Interviewer: The target is an HTH tetR-type domain-containing protein, possibly just one domain of it, with this sequence: MARPRSTAADHAILEATRAALVESGWSKLTMSDVAARAGVAKTTLYRRWPGRSELVVDAVAVLFDELELPDRGSLQTDVEGVVLSFARLLDRPETQTALMAVVAESTRDPALRGRIRTALVDRQKRLVLQGRARAQRRGEIPPDEDAQTAARNADLVFDVIAGAVVHRALVSAEKVDATWASTFSRLLIGGLGAVG

The starting design is a 92-residue minibinder: HKSLSQRVLEEGKETFERDFKEFKADVKDDPSLSDDKKLKFAELFGGHMIKAFLEVLRERLEAAGLEADGDSAAATAEFKAMVQRHVDNYLN

Predicted structure:
């Protein structure tokens, strides 16, 4: 189910939420502090979000609305583009900190984990399916045998791309540059042929 | 030895109690809001909490390879009843 579109006022609130998360951490984050930072009444927040969990999830999720699925003419170069775009998002300190804070807290808060899955994964899966369909129209990969297999493969592709880029950029602390993106894309595409 | 649905229910109750305490302080204690507006915000809060609970329950069951059953239906009913009691008692 799609998340409602953000307005300019919502963007200011979500930015304030990320700032509060970075500066004060999850345990100290309150609706009152976010409202004060954003310059809005507390009731403005409660119209959209019941509490800090839903607010923080949306604050992180909206960053990934900036990801584009480029059409660069081939599956190889499309994957490279997505990898580089995601790496650029992670290069922003507030994105790193907010994402890692949410991930860390989700290990201790199952309700937050479920909210992250709904807000982030479903949207990104749709983008993967769009990219797959584009490659199929170009004749680069065969048509899907059935929708269930296509969905499972899209989930795996999402996991591999997201996991590799996050690990490279934030754990290994190495560059995600054009050369790495190209090599990674060849590995991923070769693997897709092997799993069918 | 609680079922998955019961564990999700208990986690949801804890989240609700935490968020309701903050909501109550922010909205009920605001002297600029009419009782009608306070009640409308309480109903909206309750609706959001129920929606979030159902999404989490669905996700947890799917991740475990389980389908909705009598335990999940009972957990849902109990969560909804708890939310409704808090909303009904909000202004009293």
């Amino acid at each position: 189910m799609a998340r409602p579109r953000s307005t300019a006022a919502d963007h200011a609130i979500l930015e304030a939420t990320r700032a509060a998360l970075v500066e004060s951490g999850w345990s100290k984050l309150t609706m009152s502090d976010v409202a004060a930072r954003a310059g809005v009444a507390k009731t403005t927040l409660y119209r959209r979000w019941p509490g800090r969990s839903e607010l923080v999830v949306d604050a992180v999720a909206v960053l990934f609305d900036e990801l584009e699925l480029p059409d660069r003419g081939s599956l190889q170069t499309d994957v490279e583009g997505v990898v580089l775009s995601f790496a650029r998002l992670l290069d922003r300190p507030e994105t790193q900190t907010a994402l890692m804070a949410v991930v860390a807290e989700s290990t201790r808060d199952p309700a937050l984990r479920g909210r992250i899955r709904t807000a982030l994964v479903d949207r990104q899966k749709r983008l993967v399916l769009q990219g797959r369909a584009r490659a199929q129209r170009r004749g680069e990969i065969p048509p899907d045998e059935d929708a269930q297999t296509a969905a499972r493969n899209a989930d795996l592709v999402f996991d591999v791309i997201a996991g590799a880029v996050v690990h490279r950029a934030l754990v290994s602390a190495e560059k995600v540059d054009a050369t790495w993106a190209s090599t990674f894309s060849r590995l991923l595409i070769g693997g897709l042929g092997a799993v069918g | 030895h609680k079922s998955l649905s019961q564990r999700v229910l208990e986690e949801g109750k804890e989240t609700f109690e935490r968020d309701f305490k903050e909501f109550k302080a922010d909205v009920k204690d605001d002297p600029s809001l009419s009782d009608d507006k306070k009640l409308k915000f309480a109903e909206l809060f309750g609706g959001h909490m129920i929606k979030a609970f159902l999404e989490v329950l669905r996700e947890r069951l799917e991740a475990a390879g389980l389908e909705a059953d009598g335990d999940s239906a009972a957990a849902t009913a109990e969560f909804k009843a708890m939310v409704q009691r808090h909303v009904d008692n909000y202004l009293n």

Where do they meet?

Designer: Mainly around the target's Tyr46 and Pro50, a largely helical patch bordered by Lys42, Thr43, Arg47 and Arg48. The binder's first helix lays Phe23 and Val27 against Tyr46, while its Asp26 forms a salt bridge with Lys42. Its second helix brings Phe45, His48 and Met49 to Pro50. All structures and binding effects here are computed predictions, not experimental measurements.

Interviewer: The binder's Lys40, in the second helix, has no lasting contact with the target. What's the predicted binding verdict on K40E?

Designer: Unfavorable: much weaker predicted binding. The model can no longer place the binder reliably. Reversing the charge might disturb the binder's own helix, but the contacts don't explain the loss.

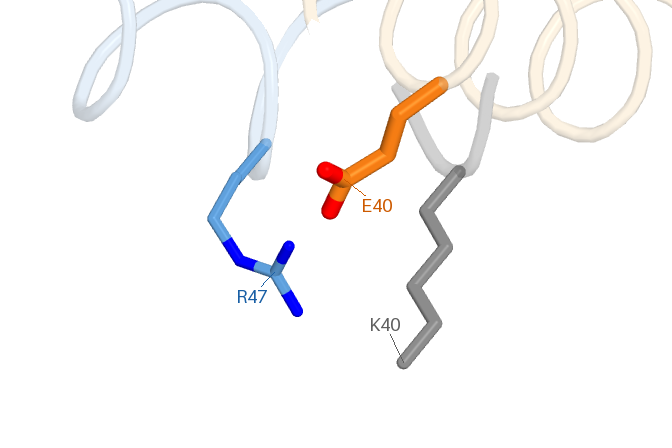
K40E near the target's Arg47, with the old side chain gray, the new one orange and target residues blue, as in all the close-ups. Only one of the repeated predictions is pictured each time, with dashes for its possible hydrogen bonds; the text goes by what most predictions agree on, which may be fewer bonds.

Interviewer: In that same helix, Lys37 makes no steady contact, while Phe41 rests against the target's Thr43, Tyr46 and Arg47. Does K37E+F41A leave the predicted affinity intact?

Designer: No, predicted affinity drops steeply, and no dependable pose emerges. Losing the aromatic ring is a plausible cause, but this design cannot separate the two substitutions.

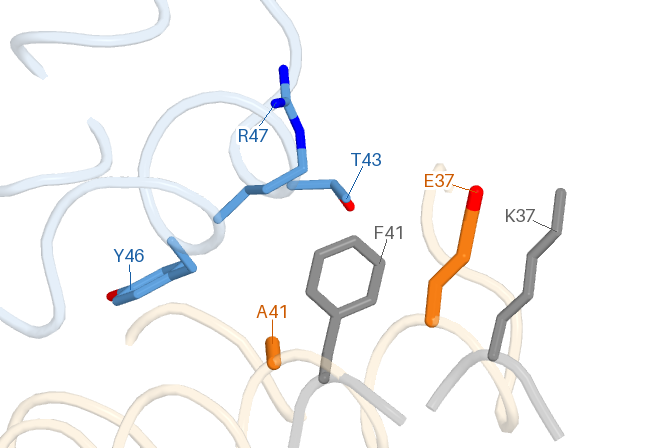
K37E+F41A, shown with the target's Thr43, Tyr46 and Arg47.

Interviewer: The binder's Arg18, in the first helix, hydrogen-bonds to the target's Ser53 and sits near its similarly charged Arg52. Phe41 has the contacts just described. Statement: R18D+F41V would impair recognition of the target. True?

Designer: True, recognition is predicted to be badly impaired, with the binder's placement left uncertain. Aspartate might seem a better neighbor for Arg52, but it is much shorter than arginine, and valine covers less surface than phenylalanine. Either could be responsible.

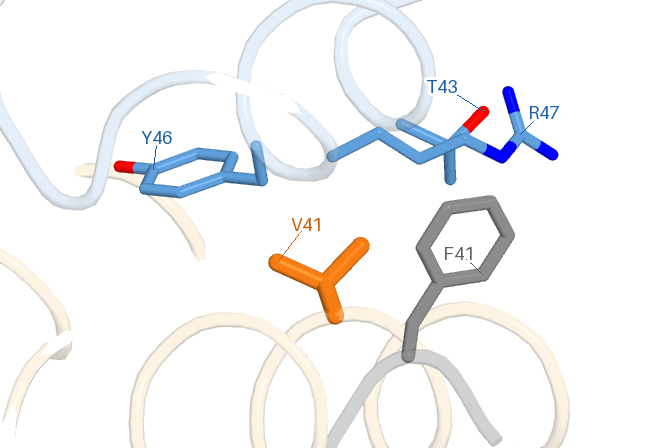
The F41V substitution beside the target's Thr43, Tyr46 and Arg47.

Interviewer: The binder's Met49 leans on the target's Pro50. Identify the impact of M49L on predicted binding strength.

Designer: Predicted strength decreases sharply, and the model finds no convincing arrangement. Both side chains are hydrophobic, but leucine is branched and less flexible, so it may fit poorly in this pose.

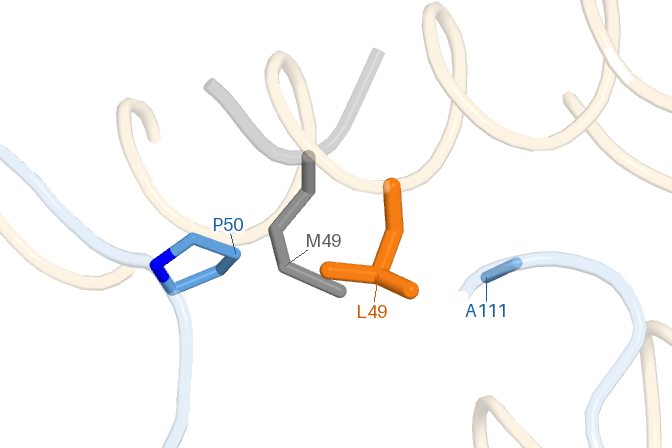
M49L with the target's Pro50 and Ala111.

Interviewer: Take the binder's Phe41 alone, lying against the target's Thr43, Tyr46 and Arg47. Is complex formation predicted to be favored or disfavored by F41A?

Designer: Strongly disfavored, with no reliable docking. This substitution is enough by itself to upset the prediction, which suggests the starting pose depends on the surface the ring covers.

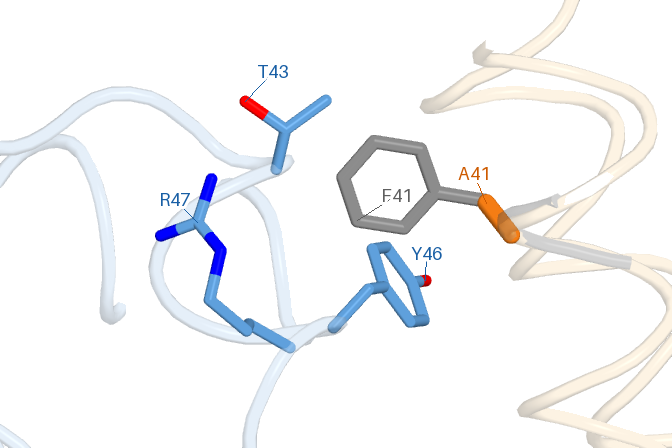
F41A laid onto the earlier design's pose, with the target's Thr43, Tyr46 and Arg47.

Interviewer: And the binder's Lys37, which has no regular partner on the target? What's the predicted verdict on K37E alone?

Designer: Unfavorable: far weaker predicted binding, again without a trustworthy pose. No lost contact accounts for it. The starting design, still the current lead, may simply be marginal and easily unsettled.

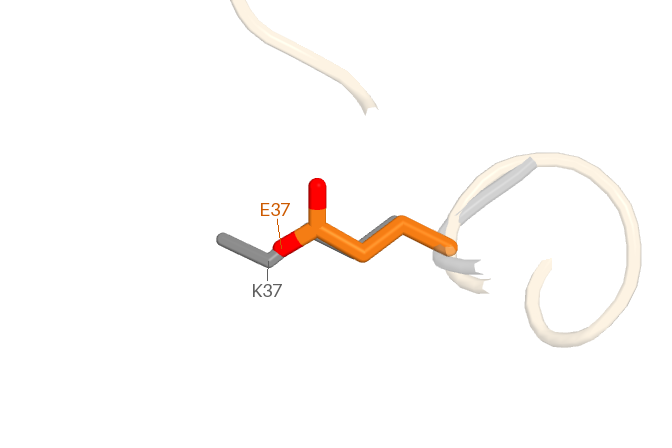
K37E laid onto the earlier design's pose, with no target residue close enough to draw.

Interviewer: The binder's Asp19, in the first helix, touches the target's Gly51. Does D19S leave the predicted affinity intact?

Designer: No, predicted affinity actually increases, and this becomes the current lead. Ser19 has no steady contact, but the pose shifts. The binder's Thr15 now meets the target's Asp109, and Arg18 trades its hydrogen bond with Ser53 for one with the backbone of Arg108, despite their like charges. The binder's Glu22 also lets go of the target's Met31. Removing a charge beside Gly51 may let the binder settle differently, so the gain seems indirect.

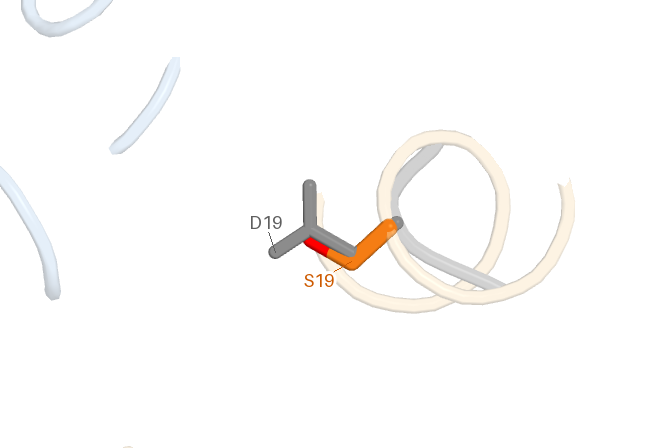
D19S with the old binder laid onto the new pose and no target residue close enough to draw.

Interviewer: The binder's Met82, in the third helix, doesn't engage the target. Statement: M82F would impair recognition. True?

Designer: Not true; predicted recognition stays about level. Phe82 makes no lasting contact either, so this exchange of hydrophobic residues probably matters little to the interface. It isn't carried forward.

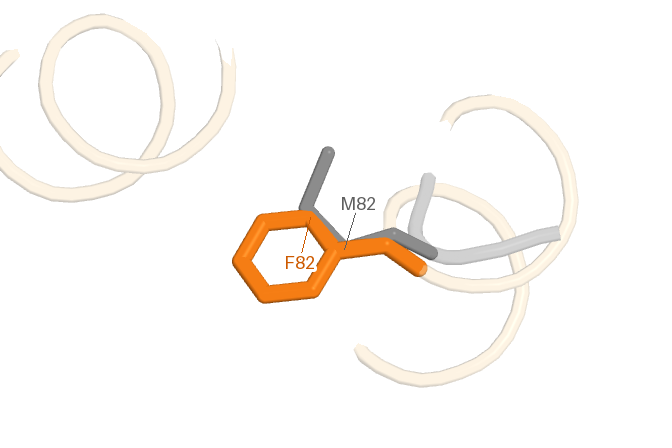
M82F, with no target residue close enough to draw.

Interviewer: In the current lead, the binder's Phe41 sits against the target's Lys42, Thr43 and Tyr46. Identify the impact of F41A on predicted binding strength here.

Designer: Predicted strength increases, making D19S+F41A the current lead. Ala41 keeps only the Tyr46 contact, while the binder's Asp26 gains close packing with the target's Lys42. The ring that seemed to support the starting pose may crowd Lys42 in the shifted one. The same substitution can have opposite effects in different backgrounds.

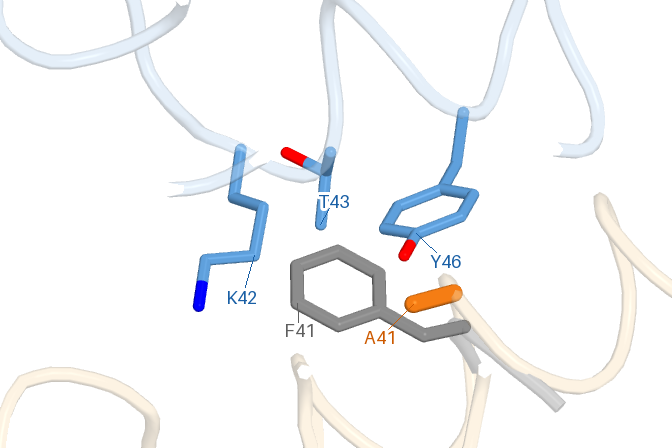
F41A with the target's Lys42, Thr43 and Tyr46.

Interviewer: The binder's Phe45, in the second helix, lies against the target's Pro50. Is complex formation predicted to be favored or disfavored by F45Y?

Designer: Heavily disfavored, so the current lead stands. Tyr45 still touches Pro50, and the contacts alone don't explain the drop. One possibility is that the added hydroxyl lands somewhere snug and nonpolar, without a hydrogen-bond partner.

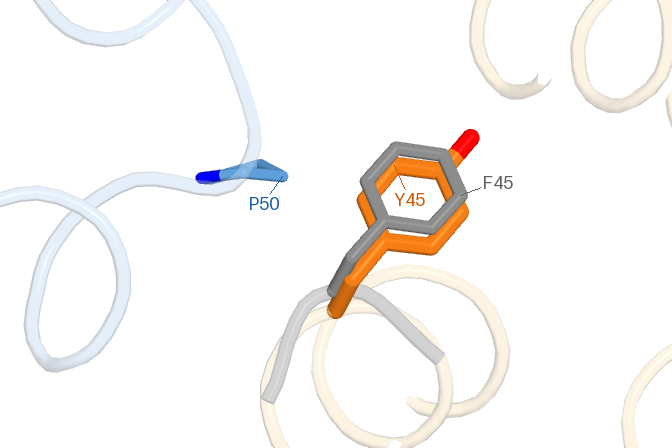
F45Y beside the target's Pro50.

Interviewer: The binder's Arg18 now lies along the target's Arg108 and hydrogen-bonds to its backbone, with their positive charges close together. What's the predicted verdict on R18H?

Designer: Indifferent: no real change in predicted binding. His18 only grazes Arg108. Losing the hydrogen bond and packing may be offset by relief from repulsion. The current lead keeps arginine.

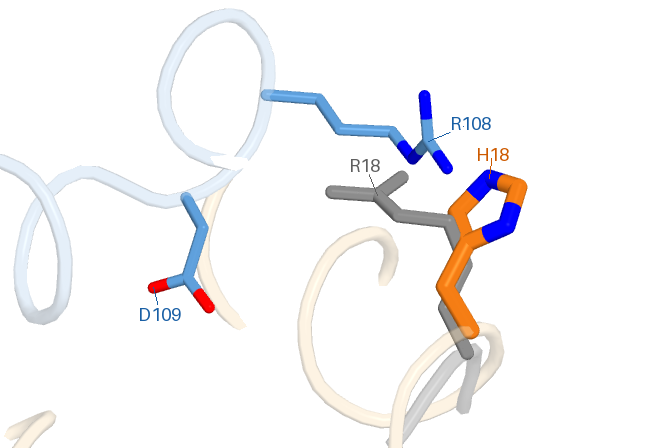
R18H with the target's Arg108 and Asp109.

Interviewer: The binder's Phe45 touches the target's Pro50, while Glu55, further along the helix, has no steady partner in this pose. Does F45M+E55D leave the predicted affinity intact?

Designer: Yes, predicted affinity is essentially intact, though neither substitution is kept. Met45 reaches both Tyr46 and Pro50 on the target, and the binder's His48 picks up packing against Arg47. Asp55 remains unengaged. Considering the tyrosine result too, position 45 may need nonpolar bulk more than a ring, although methionine is only seen in this pair.

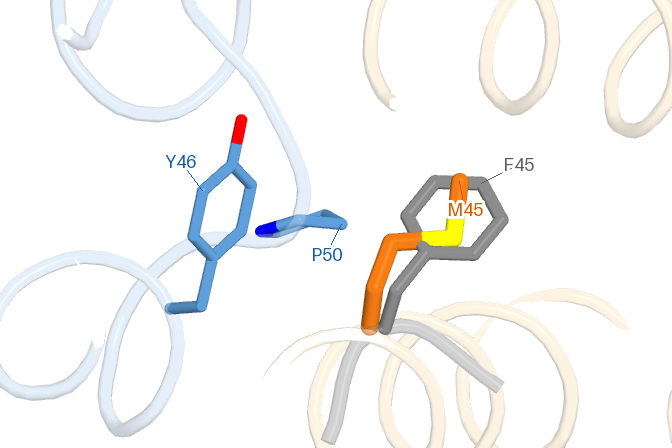
The F45M substitution with the target's Tyr46 and Pro50.

Interviewer: In the current lead, the binder's Lys37 rests on the target's Thr43, and Met49 just brushes Pro50. Statement: K37E+M49L would impair recognition. True?

Designer: Not true; recognition is predicted to improve, and both substitutions join the current lead. Glu37 makes only glancing contact with Thr43, as does Leu49 with Pro50. Glutamate might suit this positively charged region, and leucine may be easier to accommodate now that position 49 sits loosely against Pro50. Each was damaging in the starting design, however, and neither is tested alone in this background, so neither can take the credit.

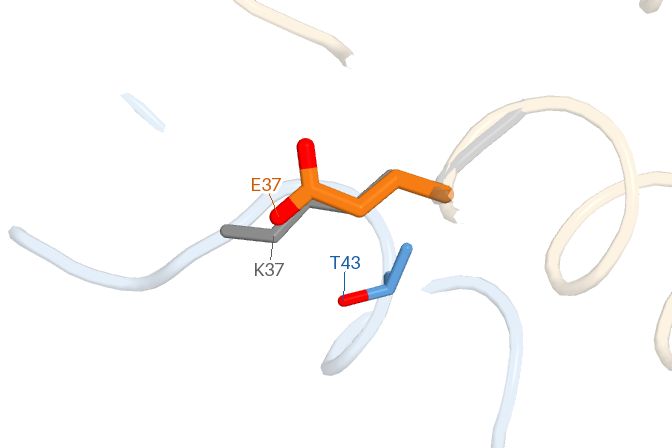
The K37E substitution beside the target's Thr43.

Interviewer: The binder's Glu62, late in the second helix, has no persistent target contact. Identify the impact of E62A on predicted binding strength.

Designer: Predicted strength is largely unaffected. Ala62 also stays clear of the target, so this charge appears dispensable. The current lead is unchanged.

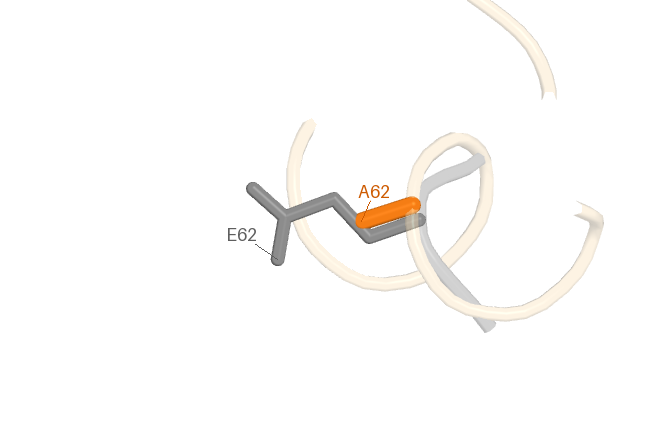
E62A, with no target residue close enough to draw.

Interviewer: The binder's Val56, also in the second helix, nestles against the target's Pro110 and Ala111. Is complex formation predicted to be favored or disfavored by V56A?

Designer: Strongly disfavored, and the substitution is dropped. Ala56 loses those contacts, and new packing between the binder's Leu49 and the target's Pro50 doesn't compensate. Valine's branched side chain probably secures a small hydrophobic patch that alanine cannot reach.

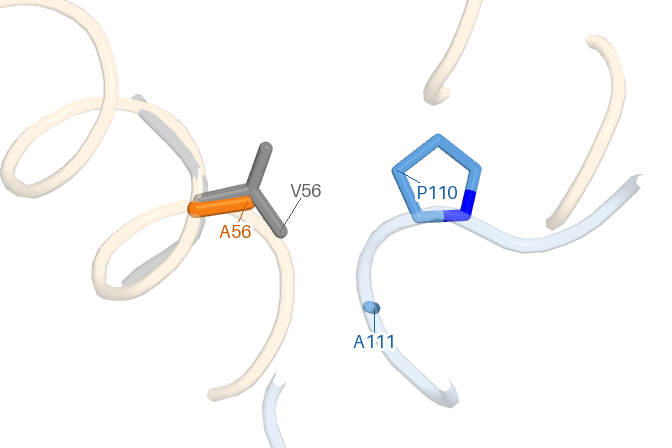
V56A with the target's Pro110 and Ala111.

Interviewer: Which design comes out best overall?

Designer: The one carrying D19S+K37E+F41A+M49L. It is predicted to bind far better than the starting design, with a confidently modelled interface. Its sequence is: HKSLSQRVLEEGKETFERSFKEFKADVKDDPSLSDDEKLKAAELFGGHLIKAFLEVLRERLEAAGLEADGDSAAATAEFKAMVQRHVDNYLN

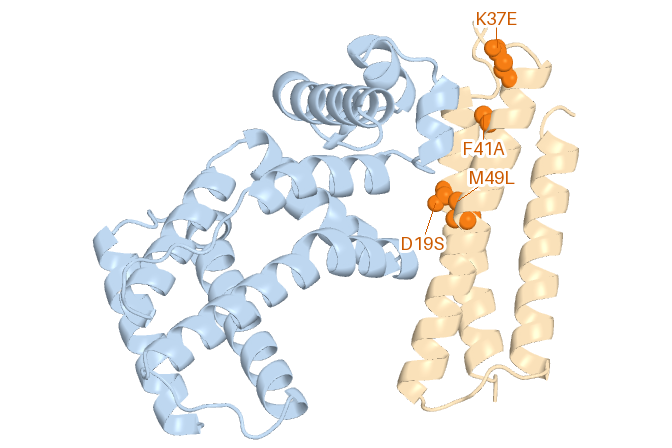
The whole final complex, with the target pale blue, the binder pale orange and the side chains that differ from the start as orange spheres.

Interviewer: What does this target want from a binder?

Designer: The predictions favor nonpolar side chains at three places: the binder's Phe23, Val27 and Leu44 around the target's Tyr46, Phe45 against Pro50, and Val56 against Pro110 and Ala111.

Polar contacts frame that packing. The binder's Asp26 hydrogen-bonds to the target's Ser32 and Tyr46 and, like Asp30, forms a salt bridge with Lys42. Glu59 pairs with the target's Arg117, His48 bonds to the backbone of Tyr46 and Arg47, and Thr15 and Arg18 bond to the backbone of Arg108. Of the binder residues in these two groups, only 18, 45 and 56 are probed by substitution, so the other roles are inferred from the modelled structure.

The predictions also favor serine over aspartate at binder position 19 and, with that in place, a small residue at 41 and the pair Glu37 and Leu49. They argue against tyrosine at 45, against shrinking Val56, and against assuming that extra negative charge will help just because the site is rich in arginine. Above all, they favor judging each substitution in the design that will carry it.